# Designing a minibinder for a putative pterin-4-alpha-carbinolamine dehydratase

Target, a putative bacterial pterin-4-alpha-carbinolamine dehydratase: MHQRLNSTEIDQGLKQLHNWTLDAHNASIHNEWEFDSFKSAMRFFLKIGELAEKLDHHPELLSNFRHIKIRLMTHDAYGLTCKDFELAIEIDQLIKQEFSAHLS

Starting binder: MPPRFRFAFDDEEFEERVRRLTIVMRPDGAPVLAFRPTRVLKLPSGVSWRENLEFLEEFFEEYLRRLRERRRRRRAR

Backbone model:
């Protein structure tokens, strides 16, 4: 069972991330990207899907043409856990390593 | 395996419609594909994340297939 993070732990986690926003209730974090094409946006979307399976932690994913939004939360903890930050770190790495050239 | 997708769109119309496409995947819900301003399609919530991911992979493979065929036809002109 993963424990809900406190405000200090959330603040420290956010310092390791790039452009993630904490919601007003400290219950989720989210980020979004605009890709140069539908093709690259969908490749990213599907890579996130596989990453979620690998980590056994699943986000809310939204795609609108070339725009991708991701929201992370842990329902059983009614907020954020280390699993949310683990996935967010992997997403930032994926962008940096494979998709930075495809961002608008 | 034959694609599970049959759209009433030709290749050019399909390209235009993806510009209006919204897809949502939720942790415990089915993905939703919507072609704005069209009806939102929802899958039953009992489908696993992996099954929803496979569905979207098949959709994307069909999109890529049509894109390659359209490029081939344009070059043949």
């Amino acid at each position: 069972m993963h424990q809900r993070l406190n405000s200090t732990e959330i603040d420290q986690g956010l310092k390791q991330l790039h452009n993630w926003t904490l919601d007003a209730h400290n219950a989720s974090i989210h980020n979004e990207w605009e890709f140069d094409s539908f093709k690259s946006a969908m490749r990213f979307f599907l890579k996130i899907g596989e990453l979620a399976e690998k980590l056994d932690h699943h986000p809310e994913l939204l795609s609108n043409f070339r725009h991708i939004k991701i929201r992370l939360m842990t329902h059983d903890a009614y907020g954020l856990t280390c699993k949310d930050f683990e996935l967010a770190i992997e997403i930032d790495q994926l962008i940096k390593q494979e998709f930075s050239a495809h961002l608008s | 395996m034959p694609p599970r997708f049959r759209f009433a769109f030709d290749d050019e119309e399909f390209e235009e419609r993806v510009r209006r496409l919204t897809i949502v995947m939720r942790p415990d819900g089915a993905p939703v594909l919507a072609f704005r301003p069209t009806r939102v399609l929802k899958l039953p919530s009992g489908v696993s994340w992996r099954e929803n991911l496979e569905f979207l992979e098949e959709f994307f493979e069909e999109y890529l297939r049509r894109l390659r065929e359209r490029r081939r036809r344009r070059r043949a002109r």

Every structure and outcome here is a computed prediction, with no binding measurements behind it.

## Variant 1

Judge the binder carrying T22S, L56I and E57R: does binding drop?

Prediction: No, it climbs. On the binder's second helix, E57 sits near target E50, negative against negative. R57 turns that repulsion into a salt bridge, a plausible source of the gain. Beside it, I56 reaches target L46 as well as F45, while S22, on the binder's strand, adds a hydrogen bond to target N64. All three substitutions carry forward as the current lead.

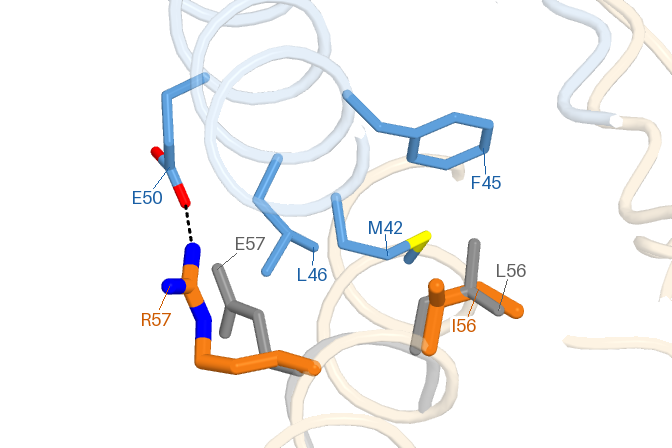
L56I and E57R near target M42, F45, L46 and E50, with old side chains gray, new ones orange and target residues blue. These views use one predicted model apiece and draw its polar contacts as dashes; the discussion ignores those that don't recur across predictions.

## Variant 2

With R19H, L21V and F60Y, would the binder hold on more firmly?

Prediction: No, much less firmly. On the strand, V21 keeps its backbone hydrogen bond to target F65 but, being shorter than leucine, loses target F38. Y60, on the second helix, gives up target R43, while H19, on the first, still touches F65. Lost hydrophobic packing may contribute.

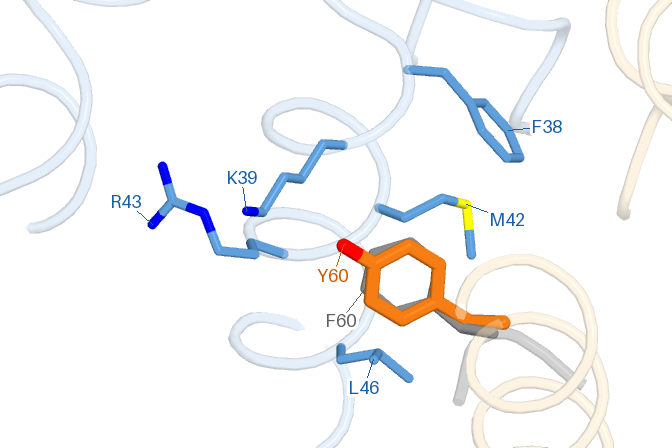
F60Y beside target F38, K39, M42, R43 and L46.

## Variant 3

What is the net effect of V18I, L21F and R57D?

Prediction: A large loss in binding. F21 loses target F38, and its backbone bonds to target N64 instead of F65, suggesting that the ring disturbs strand pairing. D57 forfeits the salt bridge to target E50. On the first helix, I18 adds contact with F65, yet the variant still trails.

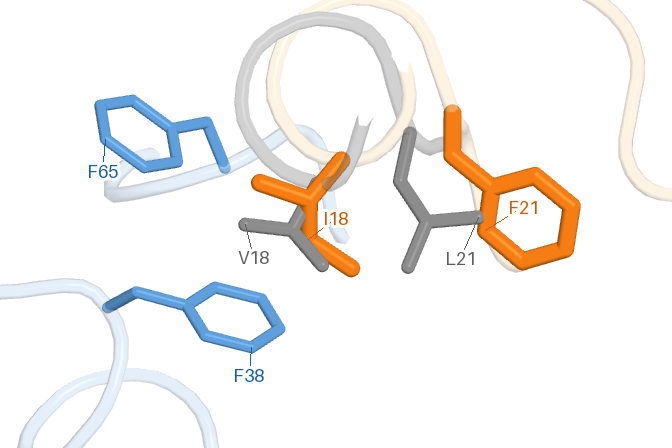
L21F and V18I beside target F38 and F65.

## Variant 4

Does binding drop with L21Y, R57W and L64M?

Prediction: Yes, sharply. Y21 repeats the phenylalanine's pattern, leaving target F38 and switching backbone partners. W57 touches target L46 but has no charge to offer E50. On the second helix, M64 preserves contact with target K39, so the other two changes are likelier causes.

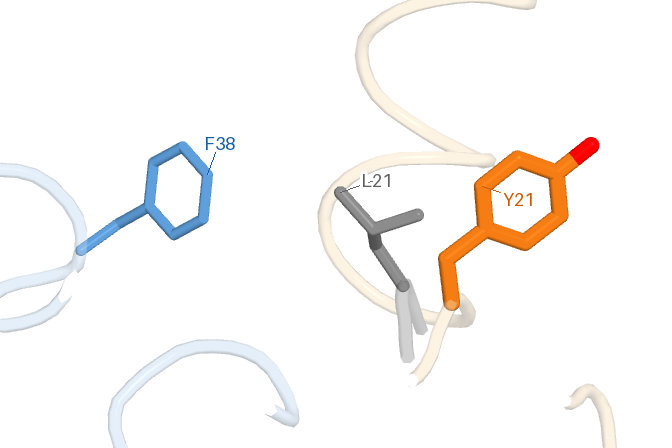
L21Y beside target F38.

## Variant 5

Would F14L, F60V and E61N give a firmer hold?

Prediction: Yes, a firmer one. F60 spans target K39, M42, R43 and L46, whereas V60 touches only M42. Meanwhile, binder V18 gains target F65, V24 gains L62, and L64 gains F38. A smaller side chain may let the binder settle differently, although L14 and N61, helix residues without steady target contact, could also matter. This becomes the current lead, retaining the earlier substitutions.

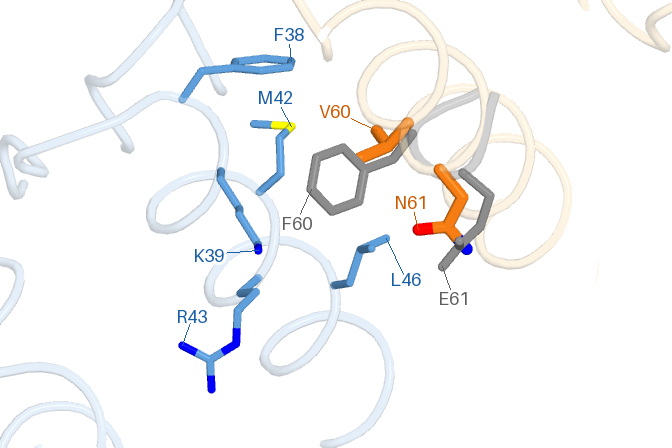
F60V and E61N, with target F38, K39, M42, R43 and L46.

## Variant 6

What do R19I, P27T and R57L together do to binding?

Prediction: They cause a large loss, and no reliable bound structure emerges. In the current lead, loop residue P27 rests against target H58, P59 and H75. Replacing its rigid ring and removing R57's charge could both hurt, but the new contacts are unknown.

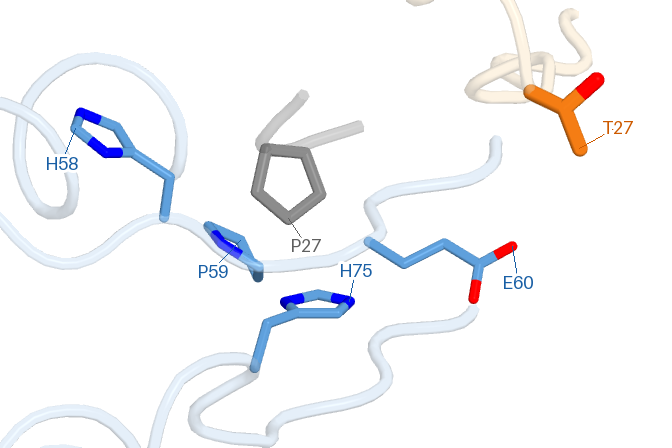
P27T laid onto the earlier design's pose, near target H58, P59, E60 and H75.

## Variant 7

Judge V18F, V24I and P27G: does binding drop?

Prediction: Yes, it drops. Without a side chain, G27 only grazes target H58 and P59, and probably loosens the loop. F18 keeps target F38 but loses F65, and binder L21 slips off F38. On the strand, I24 preserves contact with target L62.

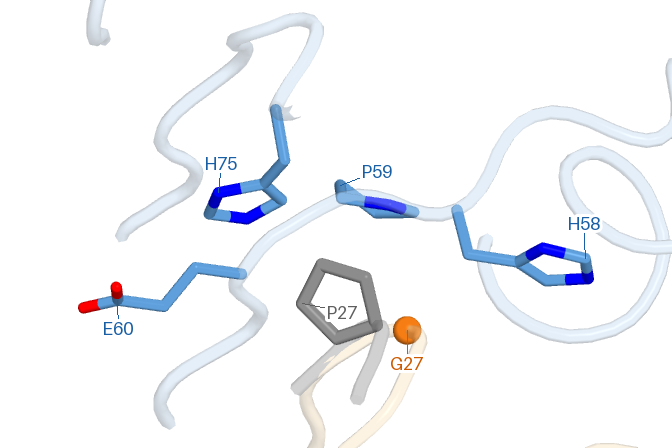
P27G near target H58, P59, E60 and H75.

## Variant 8

Would the binder grip more firmly with F5G, R20Q and W49F?

Prediction: No, less firmly. W49, on the second helix, hydrogen-bonds to the backbone of target G49 and lies against G49, A52, E53, H58 and P59. F49 cannot donate that bond and loses P59. Positions 5 and 20, in a loop and the first helix, make no steady target contact but might affect the binder's fold.

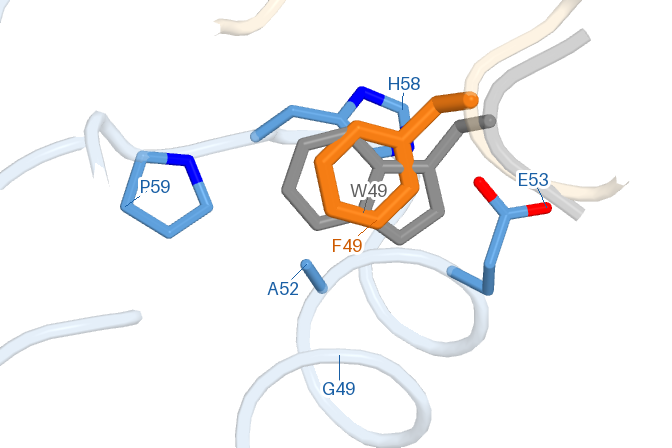
W49F among target G49, A52, E53, H58 and P59.

## Variant 9

What is the net effect of P27L, R50N and I56K?

Prediction: A large loss, with no trustworthy pose. The loop loses its proline, N50 cannot replace the second helix's salt bridge from R50 to target E50, and K56 puts a charge where isoleucine meets target F45. Any of these could contribute.

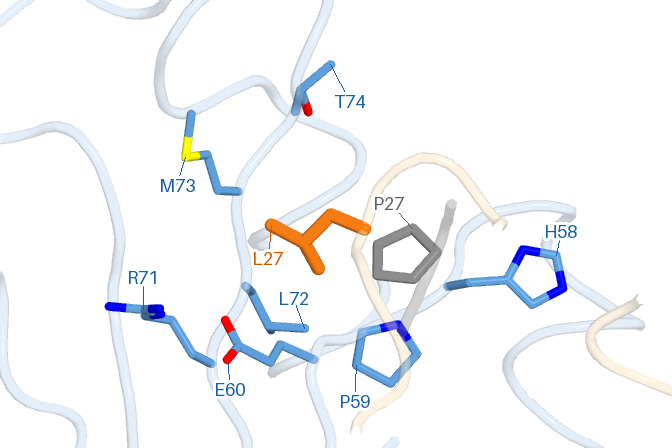
P27L near target H58, P59, E60, R71, L72, M73 and T74.

## Variant 10

Does binding fall with M25N, R26V and R36N?

Prediction: Yes, it falls. On the strand, polar N25 keeps the backbone bond to target L61 but loses methionine's hydrophobic contact with target F45. In the loops, N36 drops the hydrogen bond to target N64, while V26 gains contact with target E60, apparently too little compensation.

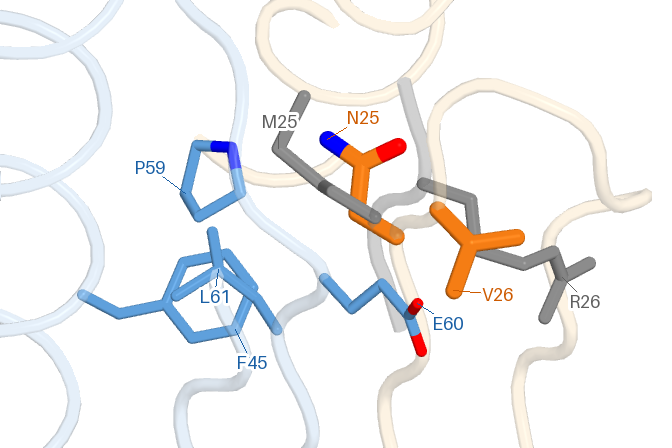
M25N and R26V near target F45, P59, E60 and L61.

## Variant 11

Would L21Y, W49L and L53I tighten the hold?

Prediction: No, it weakens greatly, and no dependable complex emerges. Three packing positions change at once, including L53, which in the current lead reaches from the second helix to target L46, G49 and E50. Their individual effects cannot be separated.

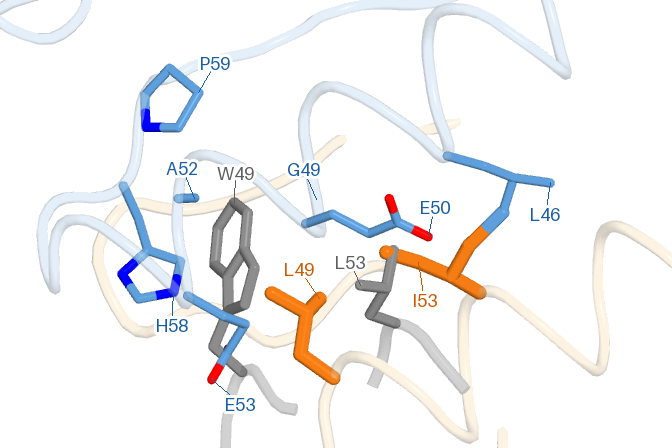
W49L and L53I near target L46, G49, E50, A52, E53, H58 and P59.

## Variant 12

Where do I23V, R50Y and L67Q leave binding?

Prediction: Much weaker. Strand residue V23 retains target F45 and the backbone bond to S63. Y50 loses the salt bridge to target E50, and Q67, on the second helix, loses a marginal touch on target F38. Binder W49's hydrogen bond also disappears, so the damage may spread beyond the substituted sites.

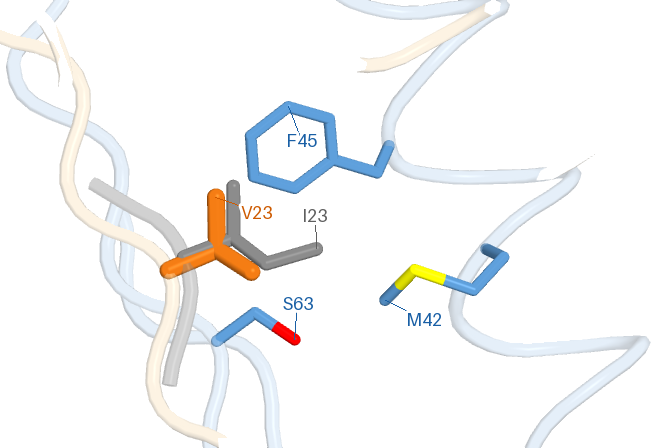
I23V beside target M42, F45 and S63.

## Variant 13

Judge V18I, W49F and Y63V: does binding drop?

Prediction: No, it holds about steady, and the current lead stays. I18 keeps both target F38 and F65, and V63, on the second helix, sits closer against F38 than tyrosine does. F49 again lacks the hydrogen bond but this time retains target P59. The bond therefore seems dispensable in this combination.

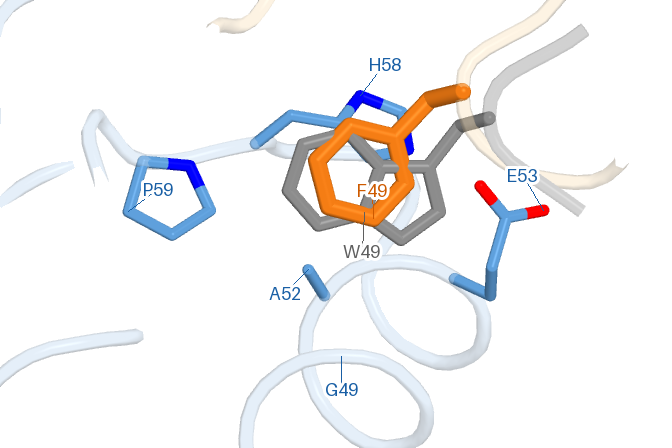
W49F with target G49, A52, E53, H58 and P59.

## Variant 14

Would the hold be firmer with V18M, R26I and R36N?

Prediction: No, far weaker. M18 loses target F65, binder L21 leaves target F38, and N36 again misses target N64. I26, like the arginine it replaces, scarcely reaches the target. As with F18, a longer side chain may unsettle the packing around F38.

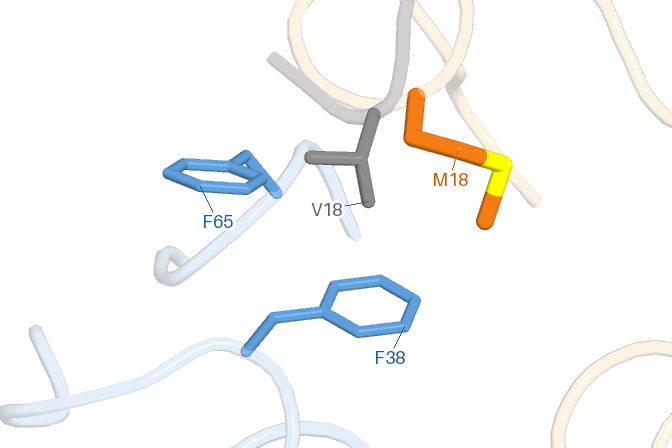
V18M beside target F38 and F65.

## Variant 15

What is the net effect of R50M, L53I and V60I?

Prediction: A loss in binding. Uncharged M50 gives up the salt bridge to target E50. I53 keeps only target G49, perhaps because branching near the backbone shortens its reach. I60 adds target L46 without rescuing the variant.

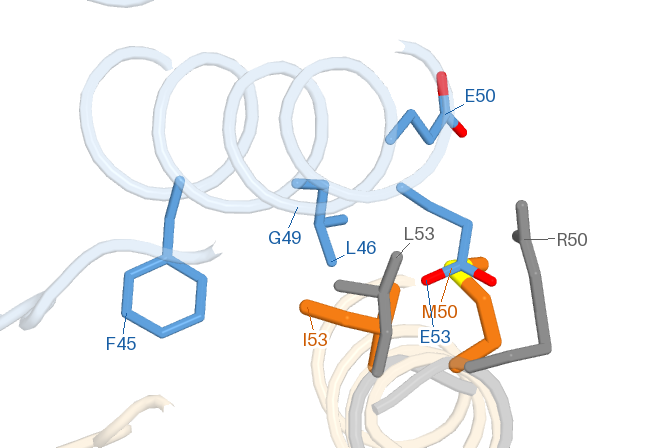
L53I and R50M near target F45, L46, G49, E50 and E53.

## Variant 16

Does binding drop with V18I, V24E and L53F?

Prediction: Yes, it drops. E24 brings a negative charge close to target E60, a likely penalty. I18 and F53 keep their predecessors' contacts, but binder W49 loses its hydrogen bond and target P59, possibly nudged by the new ring.

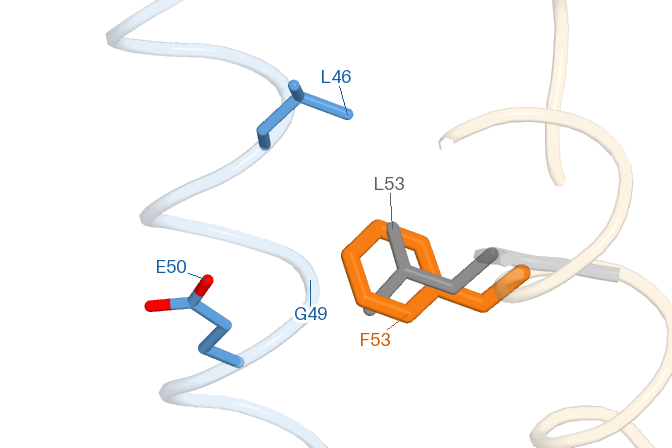
L53F beside target L46, G49 and E50.

## Variant 17

Would R26L, R57Y and L67W make the binder hold more firmly?

Prediction: No, less firmly. Y57 trades target L46 and the E50 salt bridge for packing and a hydrogen bond to the backbone of target M42. L26 touches target E60, while W67 finds no steady partner. Binder F5 and F7 enter the interface, suggesting a shifted pose.

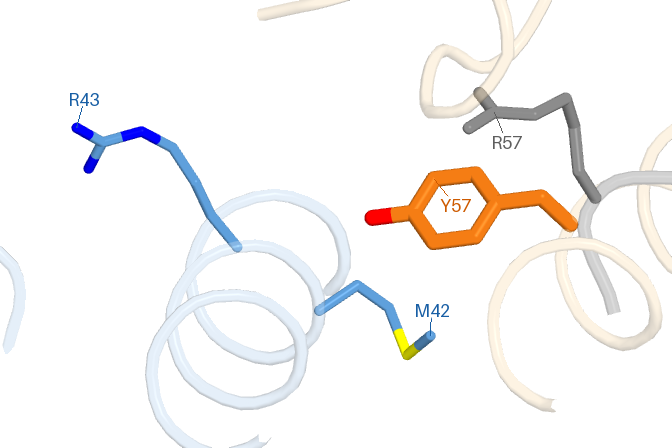
R57Y near target M42 and R43, with the old binder laid onto the new pose.

## What this target wants

Variant 5 is the best overall, with F14L, T22S, L56I, E57R, F60V and E61N. It is predicted to bind far better than the start, through a confidently modelled interface.

Final binder: MPPRFRFAFDDEELEERVRRLSIVMRPDGAPVLAFRPTRVLKLPSGVSWRENLEFIREFVNEYLRRLRERRRRRRAR

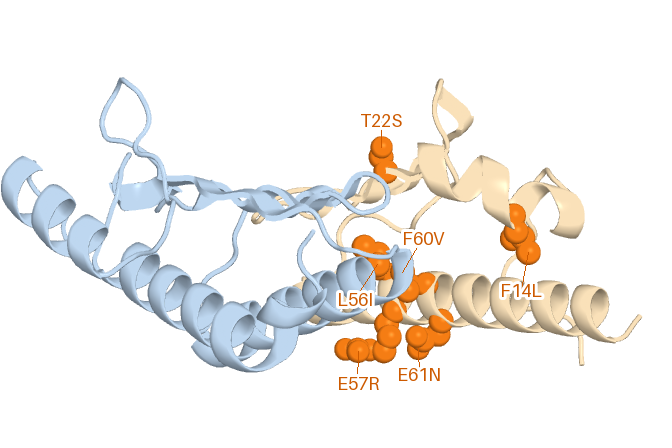
The final complex, with the target pale blue, the binder pale orange and side chains that differ from the start as orange spheres.

Because substitutions come in threes, preferences at single positions remain inferences. The predictions favor a binder strand whose residues 21, 23 and 25 pair with the backbone of target F65, S63 and L61. Around it, they favor modest hydrophobic side chains: leucine at 21 and valine or isoleucine at 18 against target F38, with I23, M25 and I56 against target F45. Binder S22 and R36 supply hydrogen bonds to target N64, and P27 fits against the target's H58–P59 loop.

Along the second helix, the predictions favor an aromatic at 49, leucine at 53, a compact valine at 60, and arginines at 50 and 57 facing target E50. They disfavor aromatics at 21, longer side chains at 18, losing the proline or either arginine, and placing acidic residues near target E50 or E60.